# Side-chain preferences of a minibinder against a DUF1825 protein

One phenylalanine of the target, a DUF1825 domain-containing protein, lies against both helices of a 67-residue minibinder.

Target sequence: MSNFFKSEQVQENLQDIFDTYQEIASMTSQLGRMNKEEKLEHIEDCKVLIDKQKTFYGRLCLAASEDSEAADMKTRINALSQAFGYRDLAECMEAMVETLEQAAQREVDGD

Starting binder: SEEERKKIEKERKEFNKKFNKELEKLKEELKKNGGKTSWELVVKVLKHFLVVIIMDFKFDSKLKALD

The predicted pose of the binder on its target:
Amino acid sequence: MSNFFKSEQVQENLQDIFDTYQEIASMTSQLGRMNKEEKLEHIEDCKVLIDKQKTFYGRLCLAASEDSEAADMKTRINALSQAFGYRDLAECMEAMVETLEQAAQREVDGD
Amino acid sequence: SEEERKKIEKERKEFNKKFNKELEKLKEELKKNGGKTSWELVVKVLKHFLVVIIMDFKFDSKLKALD
């Protein structure tokens, strides 16, 4: 196991991301039953998850020059971003935040 | 052992095959929205990034434990 992935800080970051996603995925199955306030809270939780993933990605990028497993993971994440039509994770997450903010504005406006 | 390594590599291949099928379905959903992304689709996108990170780490850890 690489020094990057052995890091307690990185493992805690990954566990936090996983736990946050599990809660969001559970709530997403209930979207049709949510009121306005619940939907807005859920949108904010999604933005929190995005921030956690960006934090992990930032750590990954810093490690990639000296850790081949981190470099491999960075490459795979960017390949997935490109499959969605974005240059890299940062561009993809920025687009996702914009989508969420537009959705939140529509909920506020009553659409 | 070599048998254990091959078993883990097979599991990784099967996982990757399933993951790629789900990815292609998600790409088709994004196209149908004409570039307009709903927040439900955002959650699916976030899931795919999470899956790449977590499962790749899990398989790498299993393979390195054999060394």
């Amino acid at each position: 196991m690489s020094n990057f992935f052995k890091s307690e800080q990185v493992q805690e970051n990954l566990q936090d991301i996983f736990d946050t996603y599990q809660e969001i995925a559970s709530m997403t199955s209930q979207l049709g039953r949510m009121n306005k306030e619940e939907k807005l809270e859920h949108i904010e939780d999604c933005k929190v998850l995005i921030d956690k993933q960006k934090t992990f990605y930032g750590r990954l990028c810093l490690a990639a020059s000296e850790d081949s497993e981190a470099a491999d993971m960075k490459t795979r994440i960017n390949a997935l971003s490109q499959a969605f039509g974005y240059r890299d994770l940062a561009e993809c997450m920025e687009a996702m935040v914009e989508t969420l903010e537009q959705a939140a504005q529509r909920e506020v406006d009553g659409d | 052992s070599e048998e254990e390594r091959k078993k883990i590599e097979k599991e990784r291949k099967e996982f990757n095959k399933k993951f790629n099928k789900e990815l292609e379905k998600l790409k088709e959903e994004l196209k149908k929205n004409g570039g307009k992304t709903s927040w439900e689709l955002v959650v699916k996108v976030l899931k795919h990034f999470l899956v790449v990170i977590i499962m790749d780490f899990k398989f790498d850890s299993k393979l390195k434990a054999l060394d």

That residue, Phe84, belongs to a largely helical, hydrophobic site with the target's charged Glu69 and Arg76 at one end. All structures and outcomes here are computed predictions rather than experimental measurements. Each design mutates the baseline, the best binder so far, and is compared with it.

## The Arg76 region and the binder loop

The design p.Ile53Arg/p.Ile54Val is predicted to impair binding. In binder helix 2, Ile53 sits among target Leu14, Phe56, Met73 and Ile77, while Ile54 has no consistent partner. The variant cannot be placed reliably. Burying a charge is a plausible cause, although the mutations are not tested separately.

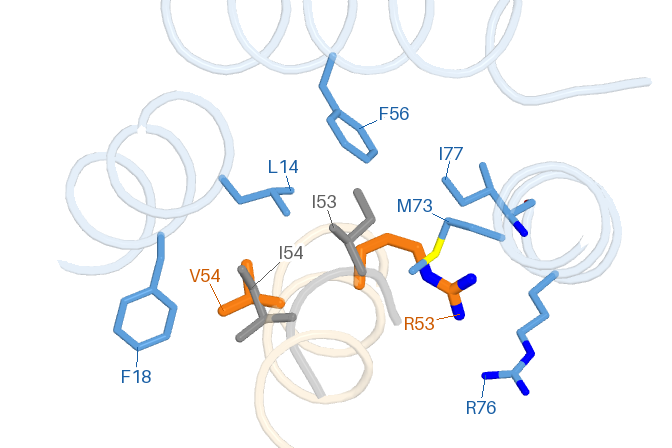
Mutations p.Ile53Arg/p.Ile54Val (old side chains gray, new orange) near target Leu14, Phe56, Met73 and Ile77 (blue). Dashes in these pictures mark polar contacts in a single prediction; the text counts only contacts that most of the models share.

In helix 1, p.Arg12Gln leaves predicted binding essentially unchanged. Glutamine removes a positive charge near target Arg76 and makes no lasting contact, suggesting that the original repulsion costs little.

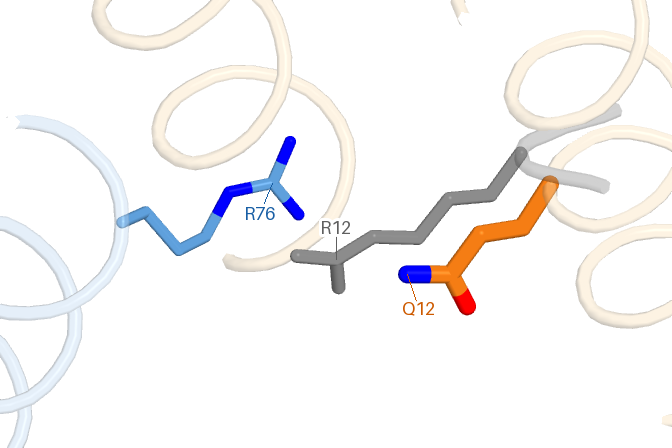
Mutation p.Arg12Gln beside target Arg76.

The loop mutation p.Thr37Ser is predicted to be neutral. Serine lacks threonine's methyl group and loses the contact with target Thr99, which appears dispensable.

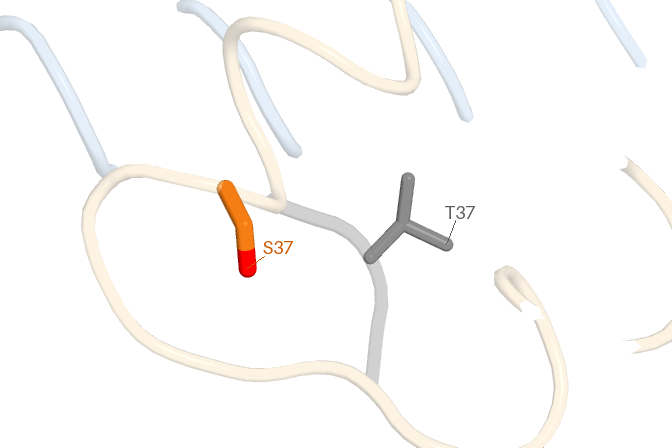
Mutation p.Thr37Ser, with the old binder superimposed on the new pose and no target residue near enough to draw.

At the same position, p.Thr37Gln is predicted to impair binding. Threonine rests on target Thr99, whereas glutamine yields no dependable model of the complex. A longer polar side chain may suit this surface poorly.

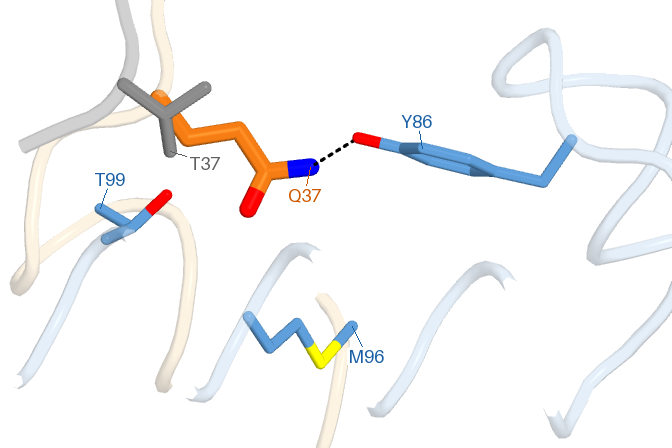
Mutation p.Thr37Gln near target Tyr86, Met96 and Thr99.

With p.Thr37Phe, binding is predicted to improve greatly. Where threonine reaches only target Thr99, phenylalanine also meets Tyr86, Cys92, Ala95 and Met96, and a backbone hydrogen bond links it to Thr99. The ring probably covers a mostly nonpolar patch that threonine, serine and glutamine cannot match. This design becomes the baseline.

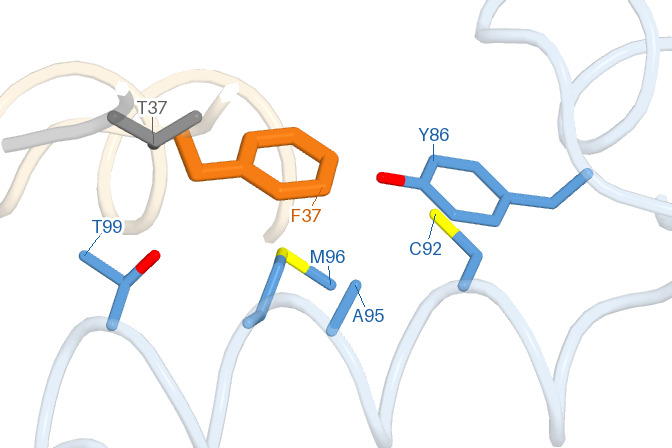
Mutation p.Thr37Phe with target Tyr86, Cys92, Ala95, Met96 and Thr99.

## The hydrophobic face

The helix 2 mutation p.Lys47Ile is predicted to impair binding severely. Lysine lies against target Tyr21, and the variant has no trustworthy placement. A flexible chain may follow the aromatic ring while keeping its charge in water, a role that branched isoleucine cannot fill.

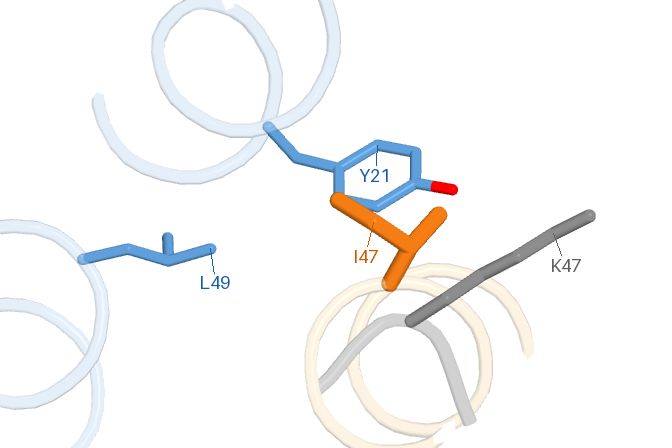
Mutation p.Lys47Ile, superimposed on the earlier pose, with target Tyr21 and Leu49.

Together, p.Trp39Ile/p.Val52Lys are predicted to improve binding greatly. Early in helix 2, binder Trp39 contacts target Leu31, Lys39, His42, Ile43 and Leu100, with a hydrogen bond to His42. The smaller isoleucine keeps Leu31 and Ile43 and adds Ala103. Binder Val52 only grazes target Met73, Arg76 and Leu80, whereas lysine settles against Leu80.

Elsewhere, binder Asp60 gains a salt bridge to target Arg76, while binder Leu30 and Val42 lose some packing. An easier fit at position 39 or a longer reach at 52 could be responsible, and both mutations pass into the baseline.

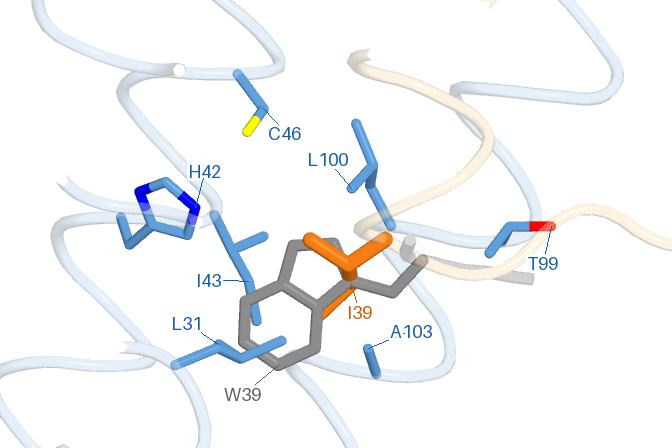
Mutation p.Trp39Ile among target Leu31, His42, Ile43, Leu100 and Ala103.

Little change in binding is predicted for p.Lys27Ile in helix 1. Both side chains touch target Ala83 and Phe84, so the contact seems to depend on hydrocarbon rather than charge.

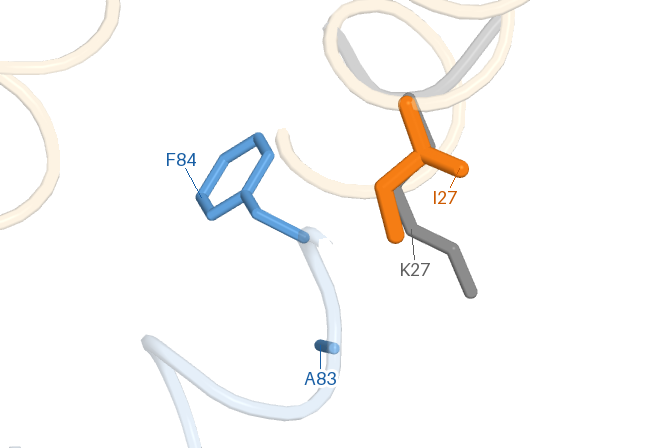
Mutation p.Lys27Ile beside target Ala83 and Phe84.

In the middle of helix 2, p.Phe49Trp is predicted to impair binding sharply. Phenylalanine is surrounded by target Ile77, Leu80, Ser81, Phe84, Leu89 and Cys92. No reliable arrangement emerges with tryptophan, whose larger ring system probably overfills this pocket.

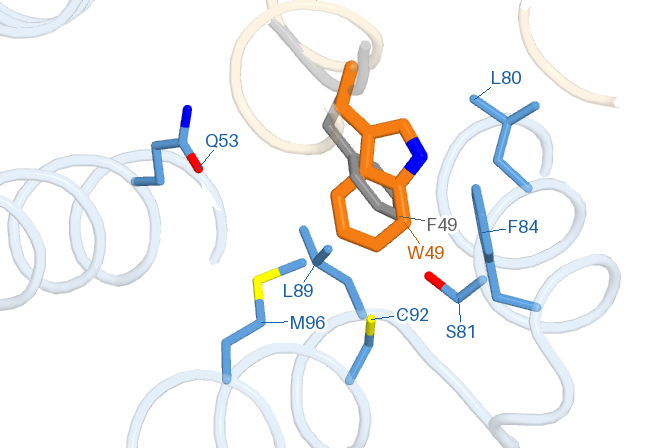
Mutation p.Phe49Trp among target Leu80, Ser81, Phe84, Leu89 and Cys92.

## The edges of the interface

Near the binder's C terminus, p.Lys64Gln has no appreciable effect on predicted binding. The salt bridge to target Glu69 gives way to packing against Met1 and Glu69, with hydrogen bonds to Glu69 and the backbone of target Ser2. These interactions may roughly offset the lost charge pair.

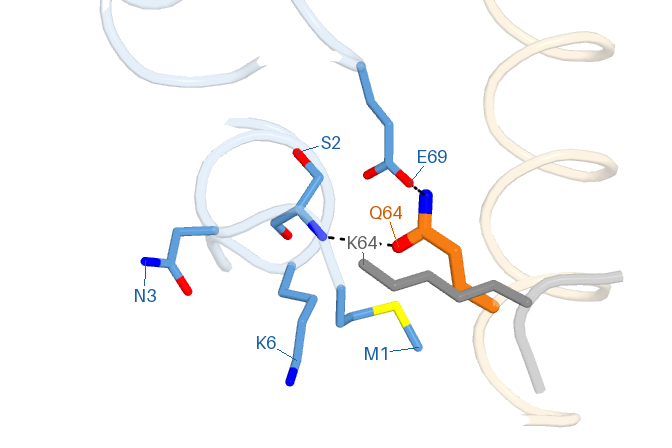
Mutation p.Lys64Gln near target Met1, Ser2 and Glu69.

The design p.Leu26Met is expected to bind about as well as the baseline. Either side chain reaches from helix 1 to target Phe84, apparently offering comparable nonpolar cover.

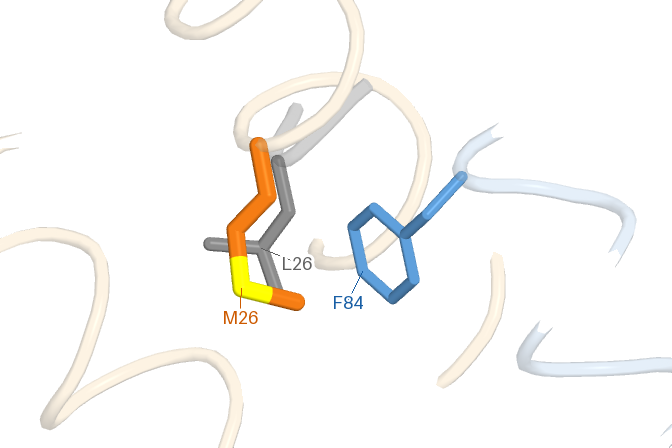
Mutation p.Leu26Met beside target Phe84.

Late in helix 2, p.Phe57Ser is predicted to improve binding. Serine retains the contact with target Phe5 despite its small size, and binder Leu46 gains packing against target Gln53. Removing the ring may let the helix seat better, though the local contacts do not establish why. The baseline now includes Ser57.

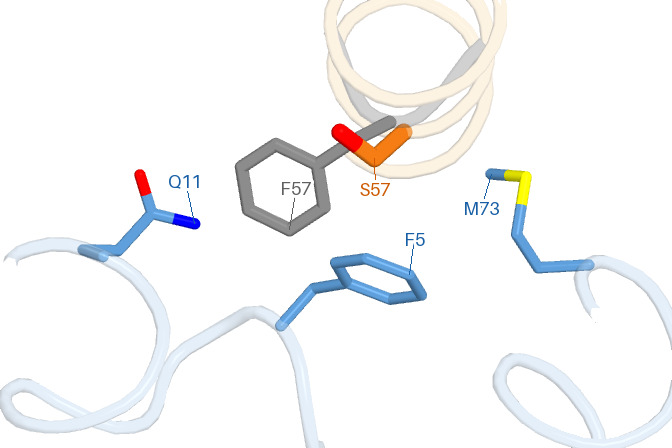
Mutation p.Phe57Ser with target Phe5, Gln11 and Met73.

Predicted binding holds steady with p.Lys64His. Histidine touches target Glu69 and hydrogen-bonds to it in place of the salt bridge. As with glutamine, a polar partner seems sufficient.

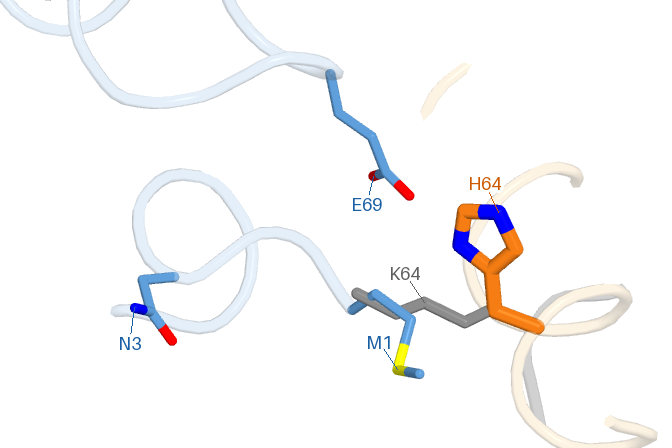
Mutation p.Lys64His near target Met1, Asn3 and Glu69.

## The target surface from Met73 to Phe84

The pair p.Lys52Tyr/p.Asp60Trp is predicted to impair binding substantially. Tyrosine keeps lysine's contact with target Leu80 and adds Met73 and Arg76, hydrogen-bonding to the latter. Tryptophan touches target Glu69 but forfeits aspartate's salt bridge to Arg76. Binder Asp56 also loses packing against Arg76, as does binder Leu46 against target Gln53. The lost charge pairing may outweigh the added contacts, but neither mutation can be blamed alone.

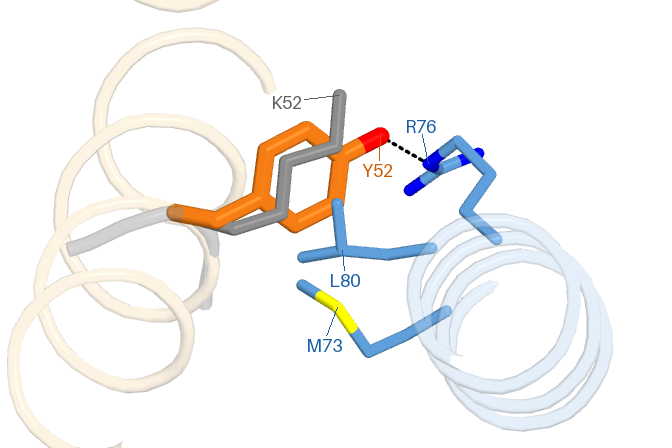
Mutation p.Lys52Tyr with target Met73, Arg76 and Leu80.

On its own, p.Asp56Trp is predicted to impair binding severely. This helix 2 aspartate lies against target Met73 and Arg76 and forms a salt bridge with the arginine. Tryptophan finds no stable partner, the binder shifts, and its Asp60 bridge disappears too. The acidic pair therefore seems to help position the helix.

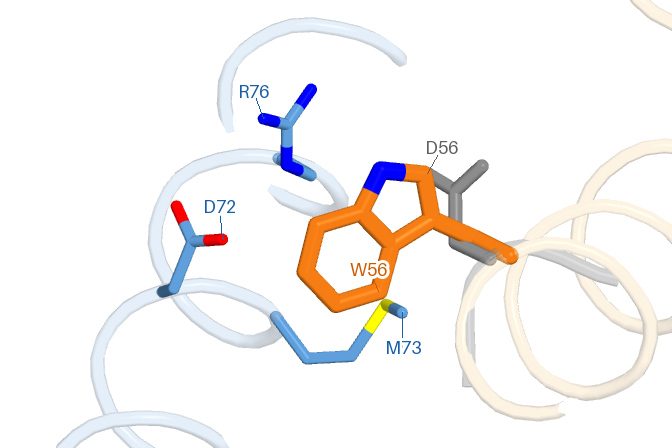
Mutation p.Asp56Trp near target Asp72, Met73 and Arg76.

A large impairment of binding is predicted for p.Leu26Phe/p.Lys52Arg. Binder position 26 still meets target Phe84, and position 52 still meets target Leu80. The contacts do not explain the loss or reveal which mutation causes it.

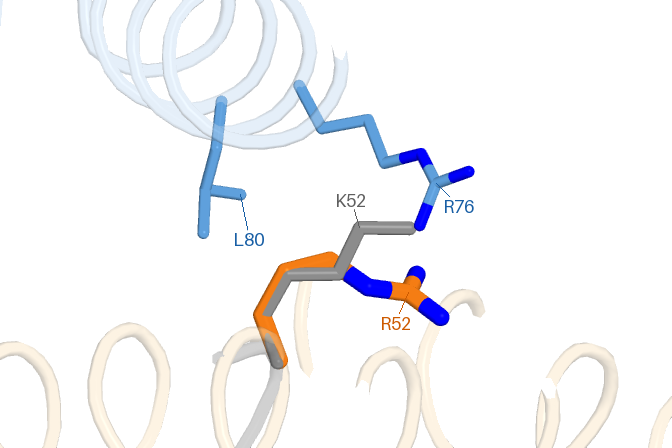
Mutation p.Lys52Arg beside target Arg76 and Leu80.

With p.Arg12Lys, predicted binding stays about level. Lysine keeps the positive charge but, unlike arginine, does not stay close to target Arg76. The result echoes glutamine and suggests a tolerant position.

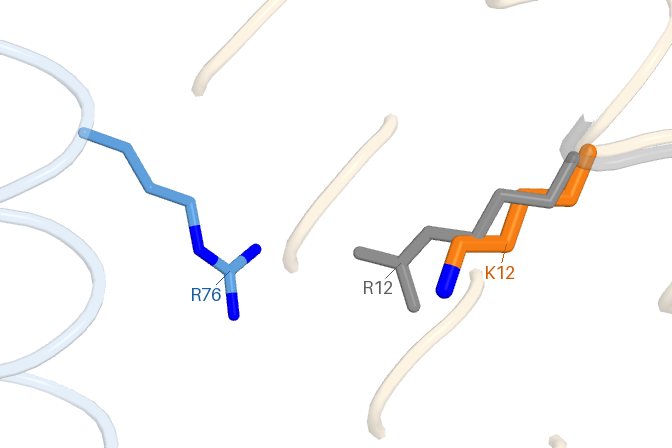
Mutation p.Arg12Lys with target Arg76.

## The start of binder helix 2

The mutation p.Ile39Leu is predicted to make little difference to binding. Leucine keeps target Ile43 and Ala103 but loses Leu31, while binder Phe37 regains its backbone hydrogen bond with target Thr99. Either aliphatic shape appears acceptable, and the baseline retains isoleucine.

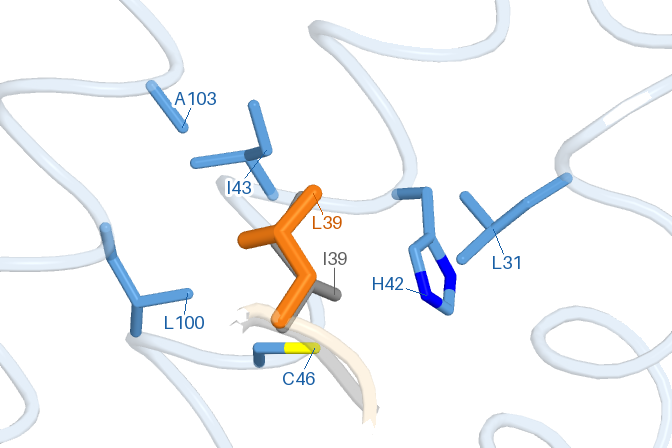
Mutation p.Ile39Leu among target Leu31, Ile43 and Ala103.

## The whole interface

The best design overall is p.Thr37Phe/p.Trp39Ile/p.Val52Lys/p.Phe57Ser. Its interface is modelled with confidence, and it is predicted to bind far better than the starting binder.

Final binder: SEEERKKIEKERKEFNKKFNKELEKLKEELKKNGGKFSIELVVKVLKHFLVKIIMDSKFDSKLKALD

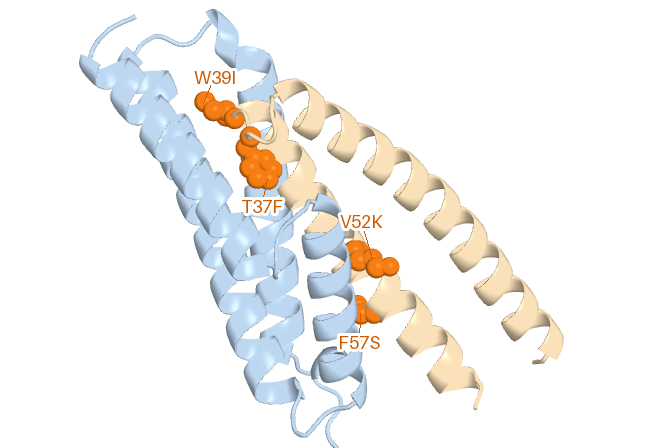
The final complex, with the target pale blue, the binder pale orange and side chains that differ from the start as orange spheres.

The predictions favor a binder with closely fitted hydrophobic side chains: Phe49 in the pocket beside target Phe84, Ile53 against target Leu14 and Phe56, and loop residue Phe37 over target Tyr86 and Met96. They also favor binder Lys47 along target Tyr21, and the acidic binder residues Asp56 and Asp60 facing target Arg76. A small serine suits binder position 57, and isoleucine or leucine at 39 works in combination with Lys52. Binder positions 12, 27 and 64 tolerate the alternatives tried, and 26 accepts methionine.

The predictions disfavor tryptophan at binder position 49 or 56, isoleucine at 47, glutamine at 37 and probably a charge at 53. They also argue against the bulkier binder pairs Tyr52 with Trp60 and Phe26 with Arg52. Added bulk appears useful at the loop, but costly where it crowds a filled pocket or displaces a charged partner of target Arg76.